The target is the AP2-like integrase N-terminal domain-containing protein: MINYGVSSKYSFGEWSHKVYGPFKTKEQAEKWLNTEECDFREREIMSKTAAIKLAGKKAVENAIEV

The starting antibody Fv, numbered sequentially along each chain: VH: QVQLQQSGTELVMPGASVKMSCKASGYTFTYYEMHWVKQRPGQGLEWIGSIYPWNGKTSHNEKFKGKATLTVDESSSTAYMQLSSLTSEDSAVYFCSRPSTLLEETDYWGQGTSVTVSS VL: DIVLTQSPAILSVSPGERVSFSCRASQNIDYYLHWYQQRTNESPRLIIKYANQSLSGIPSRFSGSGSGTDFTLSINSVESEDIADYYCQQKYSRPYTFGGGTKLELK

Folding the sequences together gives this model.
């Protein structure tokens, strides 16, 4: 199962997204879910295809390792 | 298509417990939080809490800690809420809800489970 | 807890009129305010998310505005199908509280 985490913030009429992963284990996803991000109040685990649609191909290619 | 099907009406005695279900279909159950909402007759909505099926972590409105217990069964894509030590104040309709994701254009709600606590 | 105060409690209008629903937060919640419609004997449904984001399944006569502490839901020309209770909900911080609701009814 290949999943990405997306943290999102809505501010000034715009969305900002940070992409994490891909998660190789459920433990990596849980670790990310337990981190605090003050301004990024939305967190979603999703497929690669969904992450590209939401945050863009470049963001997914440069996803942050957990 | 996403559906949330809730269990049927409960008529229960004061002091008893009740466990209701919310069966999800049409999406990946473990990816999204399930929320629970209370509505007393003729009154507004009250957020009870939520559960994230991925890891079973819950969050409760403090008012409902000790009253409501939230669980999931991943294999059946079903969320549960158990209400304990029932009183007349617990008589209400209880909804499960899966909020809209950032890519979606709607949220999803179950049809509600009516609980009546009788003497 | 963040308190959401909805006013008025009841709006009585004629078809075709413009109406506005108020939701006021006890603290700054940025844009993390959602609006729901609940018709009699139905489940609630989301009609506006993040204060002002339109949804493709919701009639365009519905719009939202505001940020911070003061939020407004507007229907620019009320139709009979809009008779319902309307709730705001904040998802800025847990617990995700609702306002007390505003009932829309026809004269």
């Amino acid at each position: 199962m290949i999943n990405y985490g997306v943290s999102s913030k809505y501010s000034f009429g715009e969305w900002s997204h940070k992409v994490y992963g891909p998660f190789k284990t459920k433990e990596q996803a849980e670790k990310w879910l337990n981190t605090e991000e003050c301004d990024f109040r939305e967190r979603e685990i999703m497929s690669k295809t969904a992450a590209i649609k939401l945050a863009g191909k470049k963001a997914v290619e440069n996803a942050i390792e957990v | 298509q996403v559906q949330l099907q809730q269990s049927g009406t409960e008529l229960v005695m004061p002091g008893a417990s009740v466990k209701m279900s919310c069966k999800a279909s049409g999406y990946t159950f473990t990816y999204y939080e399930m929320h629970w909402v209370k509505q007393r007759p003729g009154q507004g909505l009250e957020w009870i809490g939520s559960i994230y099926p991925w890891n079973g972590k819950t969050s409760h409105n403090e008012k409902f800690k000790g009253k409501a217990t939230l669980t999931v069964d991943e294999s059946s894509s079903t969320a549960y809420m158990q209400l304990s030590s029932l009183t007349s104040e617990d008589s209400a309709v209880y909804f499960c809800s899966r909020p809209s994701t950032l890519l979606e254009e709607t949220d999803y709600w179950g049809q509600g489970t009516s609980v009546t606590v009788s003497s | 807890d963040i308190v959401l105060t909805q006013s008025p409690a009841i709006l009585s209008v004629s078809p075709g009129e413009r109406v506005s629903f108020s939701c006021r937060a006890s603290q700054n919640i940025d844009y993390y305010l959602h609006w729901y419609q609940q018709r009699t004997n139905e489940s609630p449904r989301l009609i506006i998310k993040y204060a002002n984001q339109s949804l493709s399944g919701i009639p365009s006569r519905f719009s939202g505005s505001g940020s911070g502490t003061d939020f407004t839901l507007s229907i620019n020309s009320v139709e009979s199908e809009d008779i319902a209770d309307y709730y705001c909900q904040q998802k800025y911080s847990r617990p995700y509280t609702f306002g007390g609701g505003t009932k829309l009814e026809l004269k």

Every structure here is computed, as is every verdict on binding; nothing is measured.

Q: Does heavy-chain Y52F with L102F improve predicted binding, or is it a liability?

A: It's a predicted liability against the reference, the best design so far. Heavy-chain F52 keeps target L33 but loses I45. In CDR-H3, F102 trades side-chain contact with target E44 for S8, while neighbouring L103 loses target A50 and K53. The larger ring may displace the loop, though neither swap is tested alone.

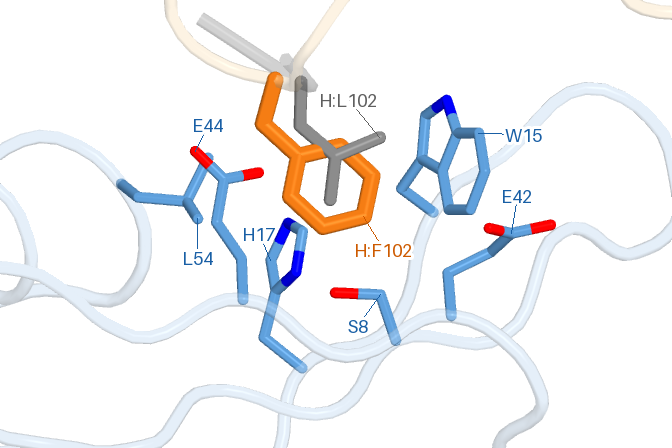
Heavy-chain L102F by target S8, W15, E44 and L54, with the old side chain gray, the new orange and the target blue. The close-ups each come from a single predicted structure, whose polar contacts are dashed; the text follows the consensus of the predictions, so the two can differ.

Q: Is the light-chain Y32W variant worth pursuing for binding?

A: No, it is predicted to bind worse. This CDR-L1 tyrosine lies against target R41 and hydrogen-bonds to the backbone of target Y10. Tryptophan keeps R41 and adds E42 but loses that bond, suggesting that a bigger ring cannot replace a well-placed hydroxyl.

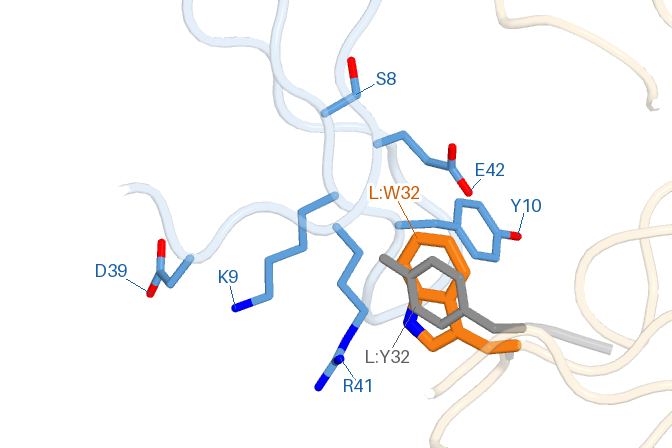
Light-chain Y32W by target Y10, R41 and E42.

Q: What is your best estimate for heavy-chain N55D and L102T with light-chain Y92T: is binding strengthened, weakened or preserved?

A: Weakened, by this estimate. In the reference, heavy-chain N55 touches target E30, heavy-chain L102 meets target W15, E44 and L54, and light-chain Y92 hydrogen-bonds to target R41. The variant cannot be placed reliably, so charge repulsion from E30 and lost packing are only possible explanations.

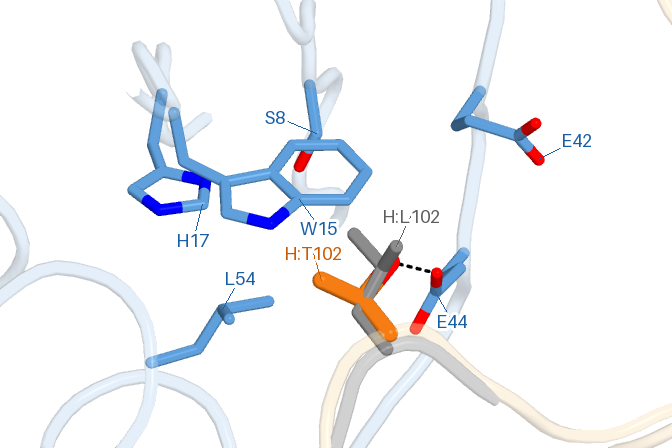
Heavy-chain L102T by target W15, E44 and L54.

Q: Would heavy-chain Y31I with light-chain Y31Q be preferred over the reference for engaging the target?

A: Yes, it is predicted to bind better, and becomes the reference. In CDR-H1, I31 gives up target N3 and M46 but keeps a hydrophobic contact with I45. Light-chain Q31 stays against target Y10 and adds a hydrogen bond to the G13 backbone, while heavy-chain L102 gains target E42. The new bond may help, but the swaps share the credit.

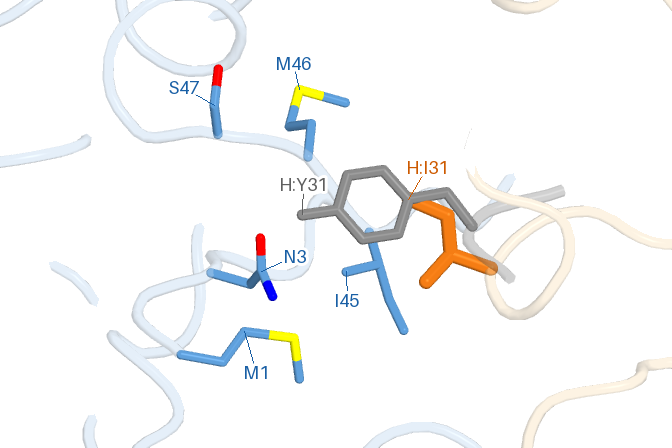
Heavy-chain Y31I by target N3, I45 and M46.

Q: How would you characterise the effect of heavy-chain T101D with light-chain Y32P and Y92R?

A: Strongly unfavourable: predicted binding suffers greatly. Heavy-chain T101 only grazes target E44, but both light-chain tyrosines contact target R41. No trustworthy pose emerges for the variant. Plausibly, removing both rings while placing like charges near R41 and E44 is too disruptive.

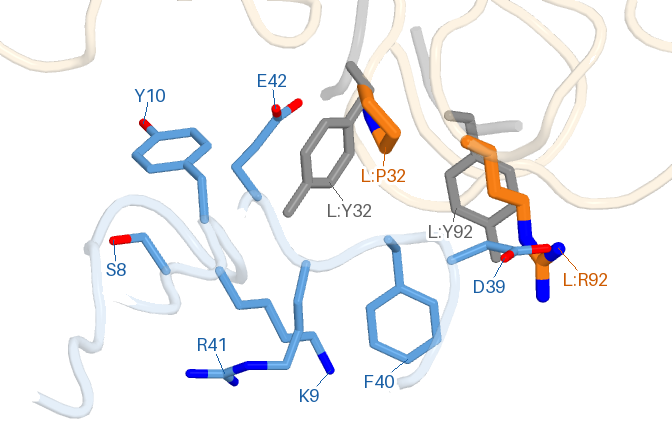
Light-chain Y32P and Y92R by target Y10 and R41.

Q: I'm planning to introduce heavy-chain N55F. What happens to binding?

A: Predicted binding increases, and the swap joins the reference. This CDR-H2 asparagine touches only target E30, whereas phenylalanine also reaches K26, A29, L33 and I45. Heavy-chain K57 regains a hydrogen bond to target N34. The ring probably helps by covering nonpolar surface along the target helix.

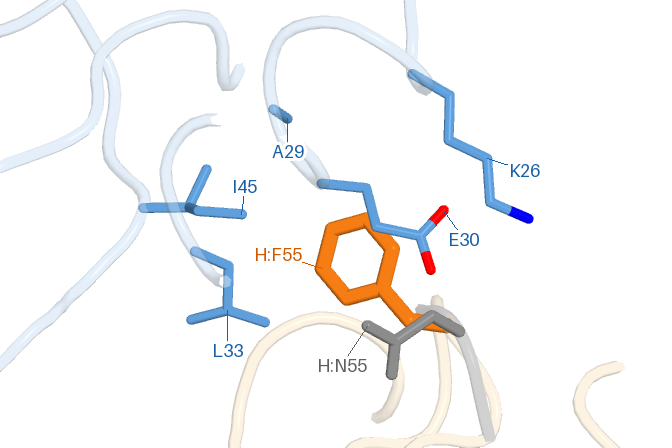
Heavy-chain N55F by target K26, A29, E30, L33 and I45.

Q: Does heavy-chain F55N with light-chain S54L improve binding, or is it a liability?

A: It's a liability in the prediction. Heavy-chain N55 falls back to target E30 alone, and light-chain position 54 makes no lasting target contact with either residue. Undoing the previous trial's hydrophobic coverage is the likelier cause.

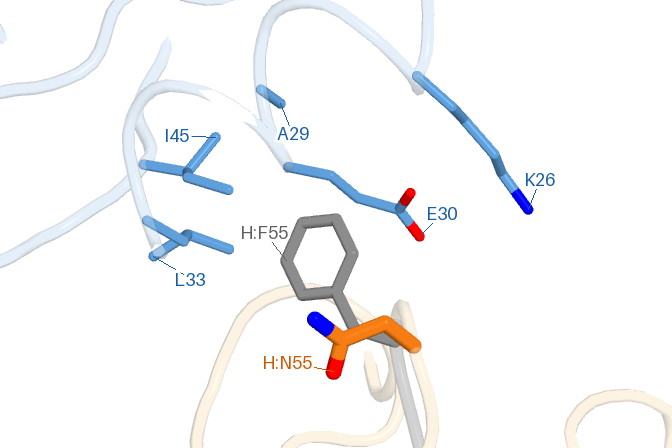
Heavy-chain F55N by target K26, A29, E30, L33 and I45.

Q: Is the variant with heavy-chain W54L and F55V worth pursuing?

A: Yes, it is expected to bind better, and both swaps carry forward. Heavy-chain L54 keeps only target K26, and V55 only K26 and E30. Elsewhere on that chain, Y52 gains target I45, K57 gains target L33, and framework E74 forms a salt bridge with target K26. Relieving two adjacent bulky rings may let their neighbours settle; the swapped residues' own contacts don't explain the gain.

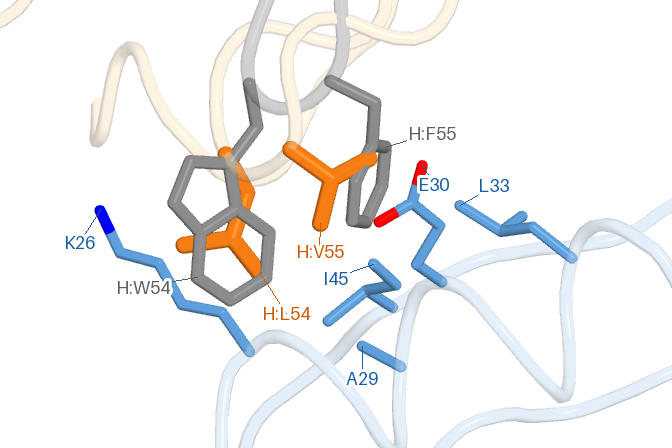
Heavy-chain W54L and F55V by target K26, E30, L33 and I45.

Q: By your best estimate, does light-chain Y50T with Y92H strengthen, weaken or preserve binding?

A: Weakens, by this estimate. In CDR-L2, T50 keeps target Y10 but loses W15 and the hydrogen bond to E42, presumably because it is too short. In CDR-L3, H92 retains one hydrogen bond to target R41 but loses the one made by its backbone. Either loss could matter.

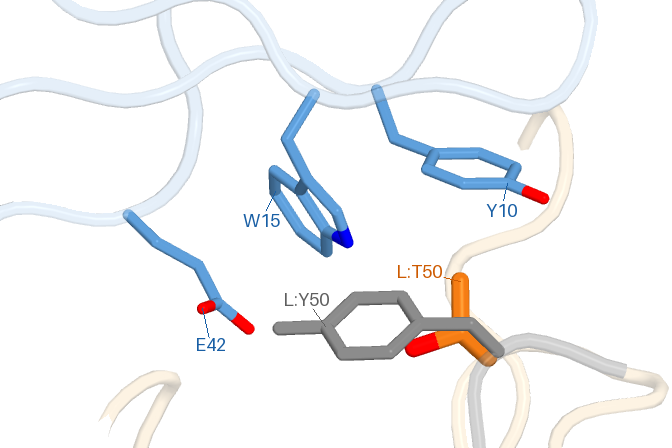
Light-chain Y50T by target Y10, W15 and E42.

Q: Would light-chain Y32D be preferred over the reference?

A: No, the reference is predicted to bind better. Light-chain D32 and D30 both form salt bridges with target R41, but D32 sits near the like charge of target E42 and loses both its contact and its hydrogen bond with target Y10. The new salt bridges apparently cannot make up for this.

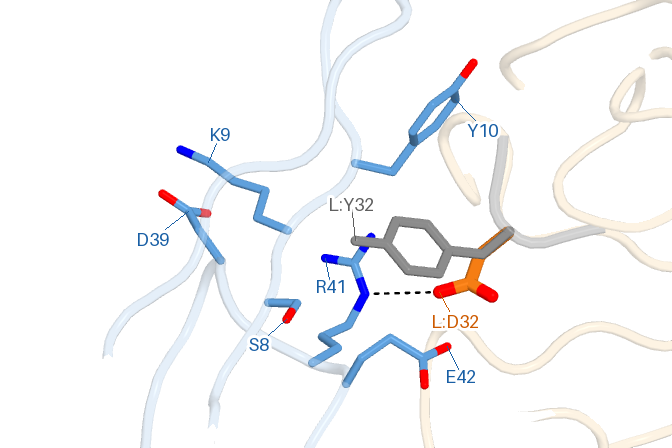
Light-chain Y32D by target Y10, R41 and E42.

Q: How would you characterise heavy-chain V55N with L103I?

A: Unfavourable: modelled binding suffers. Heavy-chain N55 loses target K26, and K57 lets go of target L33 and N34. Heavy-chain I103 keeps target A50 but trades the helix residues K53 and L54 for E44 and M46. Isoleucine's earlier branching may fit this spot poorly, though the asparagine could equally be responsible.

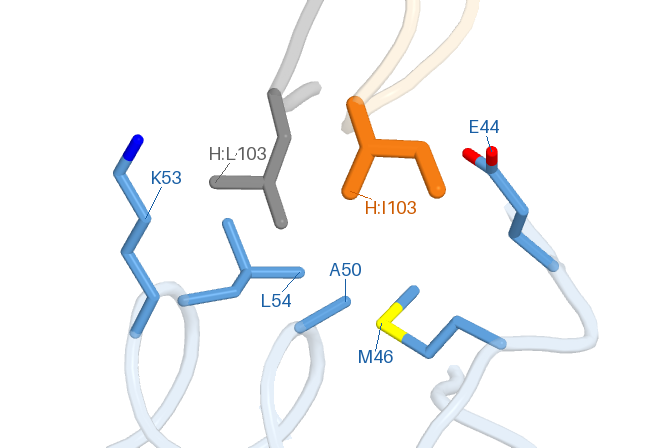
Heavy-chain L103I by target E44, M46, A50, K53 and L54.

Q: Suppose I introduce heavy-chain Y52L, L54W and T101P. What happens to binding?

A: Computed binding increases, making this the reference. Heavy-chain W54 spreads from target K26 to N3, F23, A29 and I45. Heavy-chain L52 keeps target L33 but loses I45, and P101 only brushes target E44. Tryptophan may fit better with smaller neighbours, and proline may stiffen CDR-H3, but no swap is isolated.

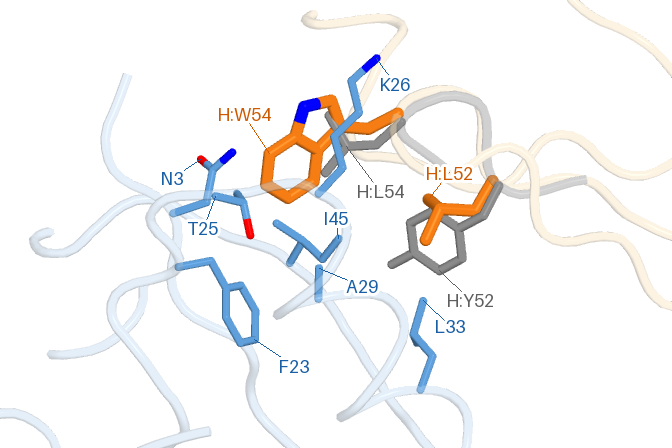
Heavy-chain L54W and Y52L by target N3, F23, K26, A29, L33 and I45.

Q: Is heavy-chain L52F with L102G an improvement or a liability?

A: It's a major predicted liability. Heavy-chain F52 adds target R43 and I45, but G102 retains no steady contact, surrendering target W15, E44 and L54. Heavy-chain L103 also leaves target A50, K53 and L54 for W15. Removing one leucine seems to unseat the whole CDR-H3 tip.

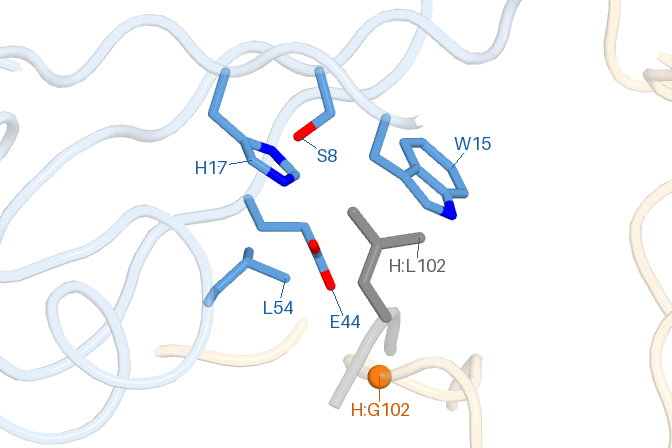
Heavy-chain L102G by target W15, E44 and L54.

Q: Is light-chain Y50S worth pursuing?

A: No, it is predicted to bind far worse. Tyrosine rests against target Y10, W15 and E42 and hydrogen-bonds to E42, while serine only skims W15. Light-chain Q53 also loses its hydrogen bond to target Y10. A hydroxyl apparently achieves little here without the ring that positions it and supplies the packing.

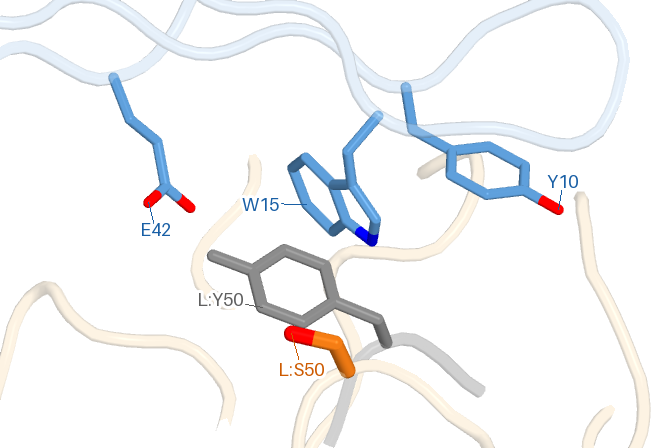
Light-chain Y50S by target Y10, W15 and E42.

Q: What is your best estimate for binding with heavy-chain I31E and W54G?

A: Weakened, by this estimate. Heavy-chain E31 makes only glancing contact with target N3 and I45, and G54 trades tryptophan's broad footprint for a faint touch on target K26. Both swaps withdraw nonpolar cover from I45, which probably contributes.

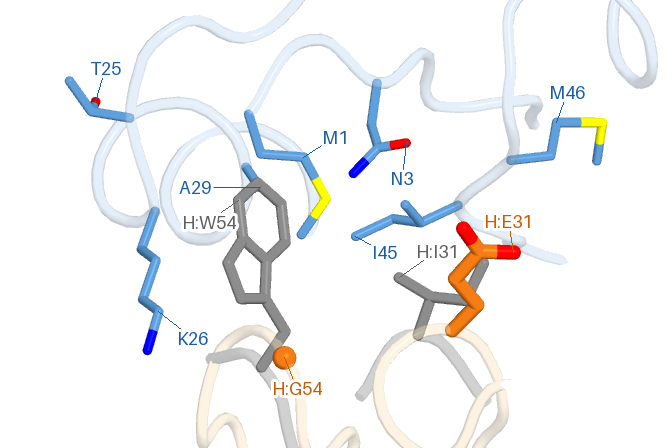
Heavy-chain W54G and I31E by target N3, K26, A29 and I45.

Q: Would light-chain Y32D with Y50H be preferred over the reference?

A: No, the reference is predicted to bind far better. Light-chain D32 again lies near acidic target E42, this time without its own salt bridge to R41. Light-chain H50 keeps target W15 and the hydrogen bond to E42, but both positions lose target Y10. Preserving that one bond seems insufficient.

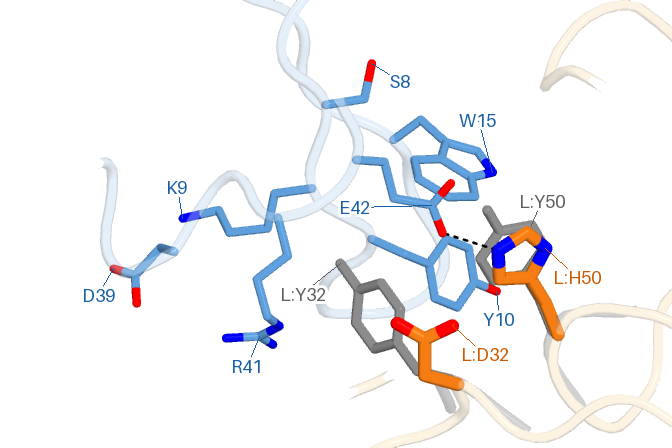
Light-chain Y32D and Y50H by target Y10, W15, R41 and E42.

Q: How would you characterise heavy-chain I31P with light-chain Y50S?

A: Strongly unfavourable in the prediction. Heavy-chain P31 still meets target I45, but light-chain S50 keeps only target W15, and light-chain Y32 and Q53 lose their hydrogen bonds to target Y10. Y50S is already very costly alone, so this says little about proline.

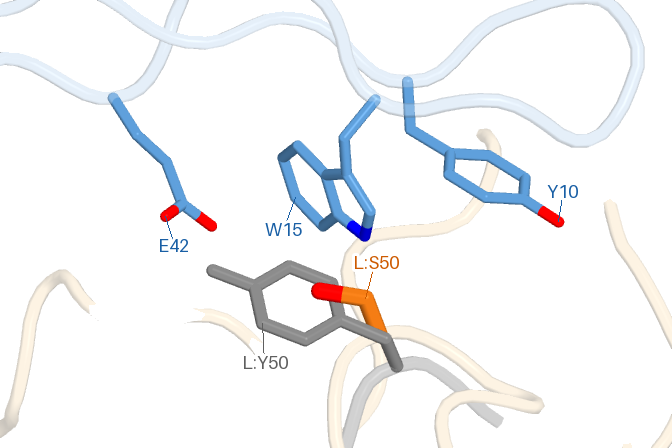
Light-chain Y50S by target Y10, W15 and E42.

Q: I'm planning light-chain Y32R with Y92L. What happens to binding?

A: Predicted binding decreases. Light-chain R32 gains a salt bridge to target E42 and a hydrogen bond to the F40 backbone, and light-chain L92 also moves to target F40. Both abandon target R41, and position 32 loses target Y10. The new contacts appear a poor exchange.

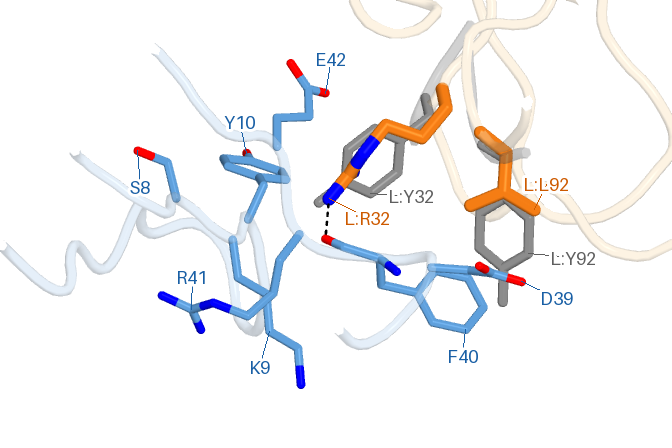
Light-chain Y32R and Y92L by target Y10, F40, R41 and E42.

The best design carries heavy-chain Y31I, Y52L, N55V and T101P with light-chain Y31Q, and is predicted to bind far better than the start: VH: QVQLQQSGTELVMPGASVKMSCKASGYTFTIYEMHWVKQRPGQGLEWIGSILPWVGKTSHNEKFKGKATLTVDESSSTAYMQLSSLTSEDSAVYFCSRPSPLLEETDYWGQGTSVTVSS VL: DIVLTQSPAILSVSPGERVSFSCRASQNIDQYLHWYQQRTNESPRLIIKYANQSLSGIPSRFSGSGSGTDFTLSINSVESEDIADYYCQQKYSRPYTFGGGTKLELK

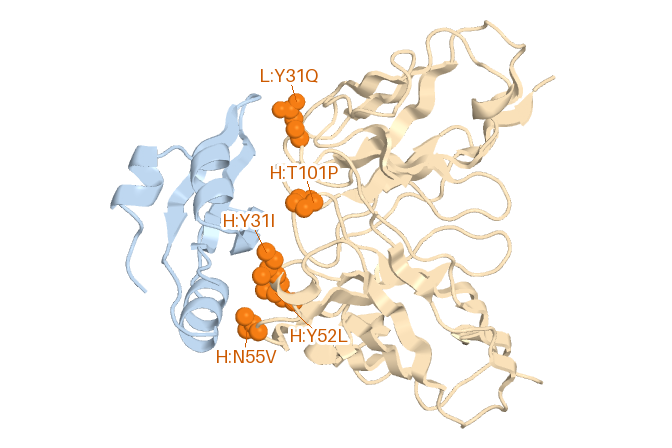
The whole final complex, with the target pale blue, the binder pale orange and changed side chains as orange spheres.

The predictions favour tyrosines at light-chain 32, 50 and 92, combining packing with hydrogen bonds around target Y10, W15, R41 and E42. The evidence is clearest for 32 and 50, which are tested singly. Light-chain Q31 and Q53 add support at target Y10. Leucines are favoured at heavy-chain 102 and 103, covering target W15, E44 and the helix from A50 to L54, although both are only changed alongside other swaps.

Around target K26, A29, L33 and I45, the predictions favour hydrophobic heavy-chain residues: I31, and W54 flanked by the smaller L52 and V55. Heavy-chain K57 and E74 supply polar partners for target N34 and K26. The models argue against asparagine at heavy-chain 55, reshaping either CDR-H3 leucine, shrinking light-chain Y50, and trading light-chain Y32 for a charged residue, even when a salt bridge results.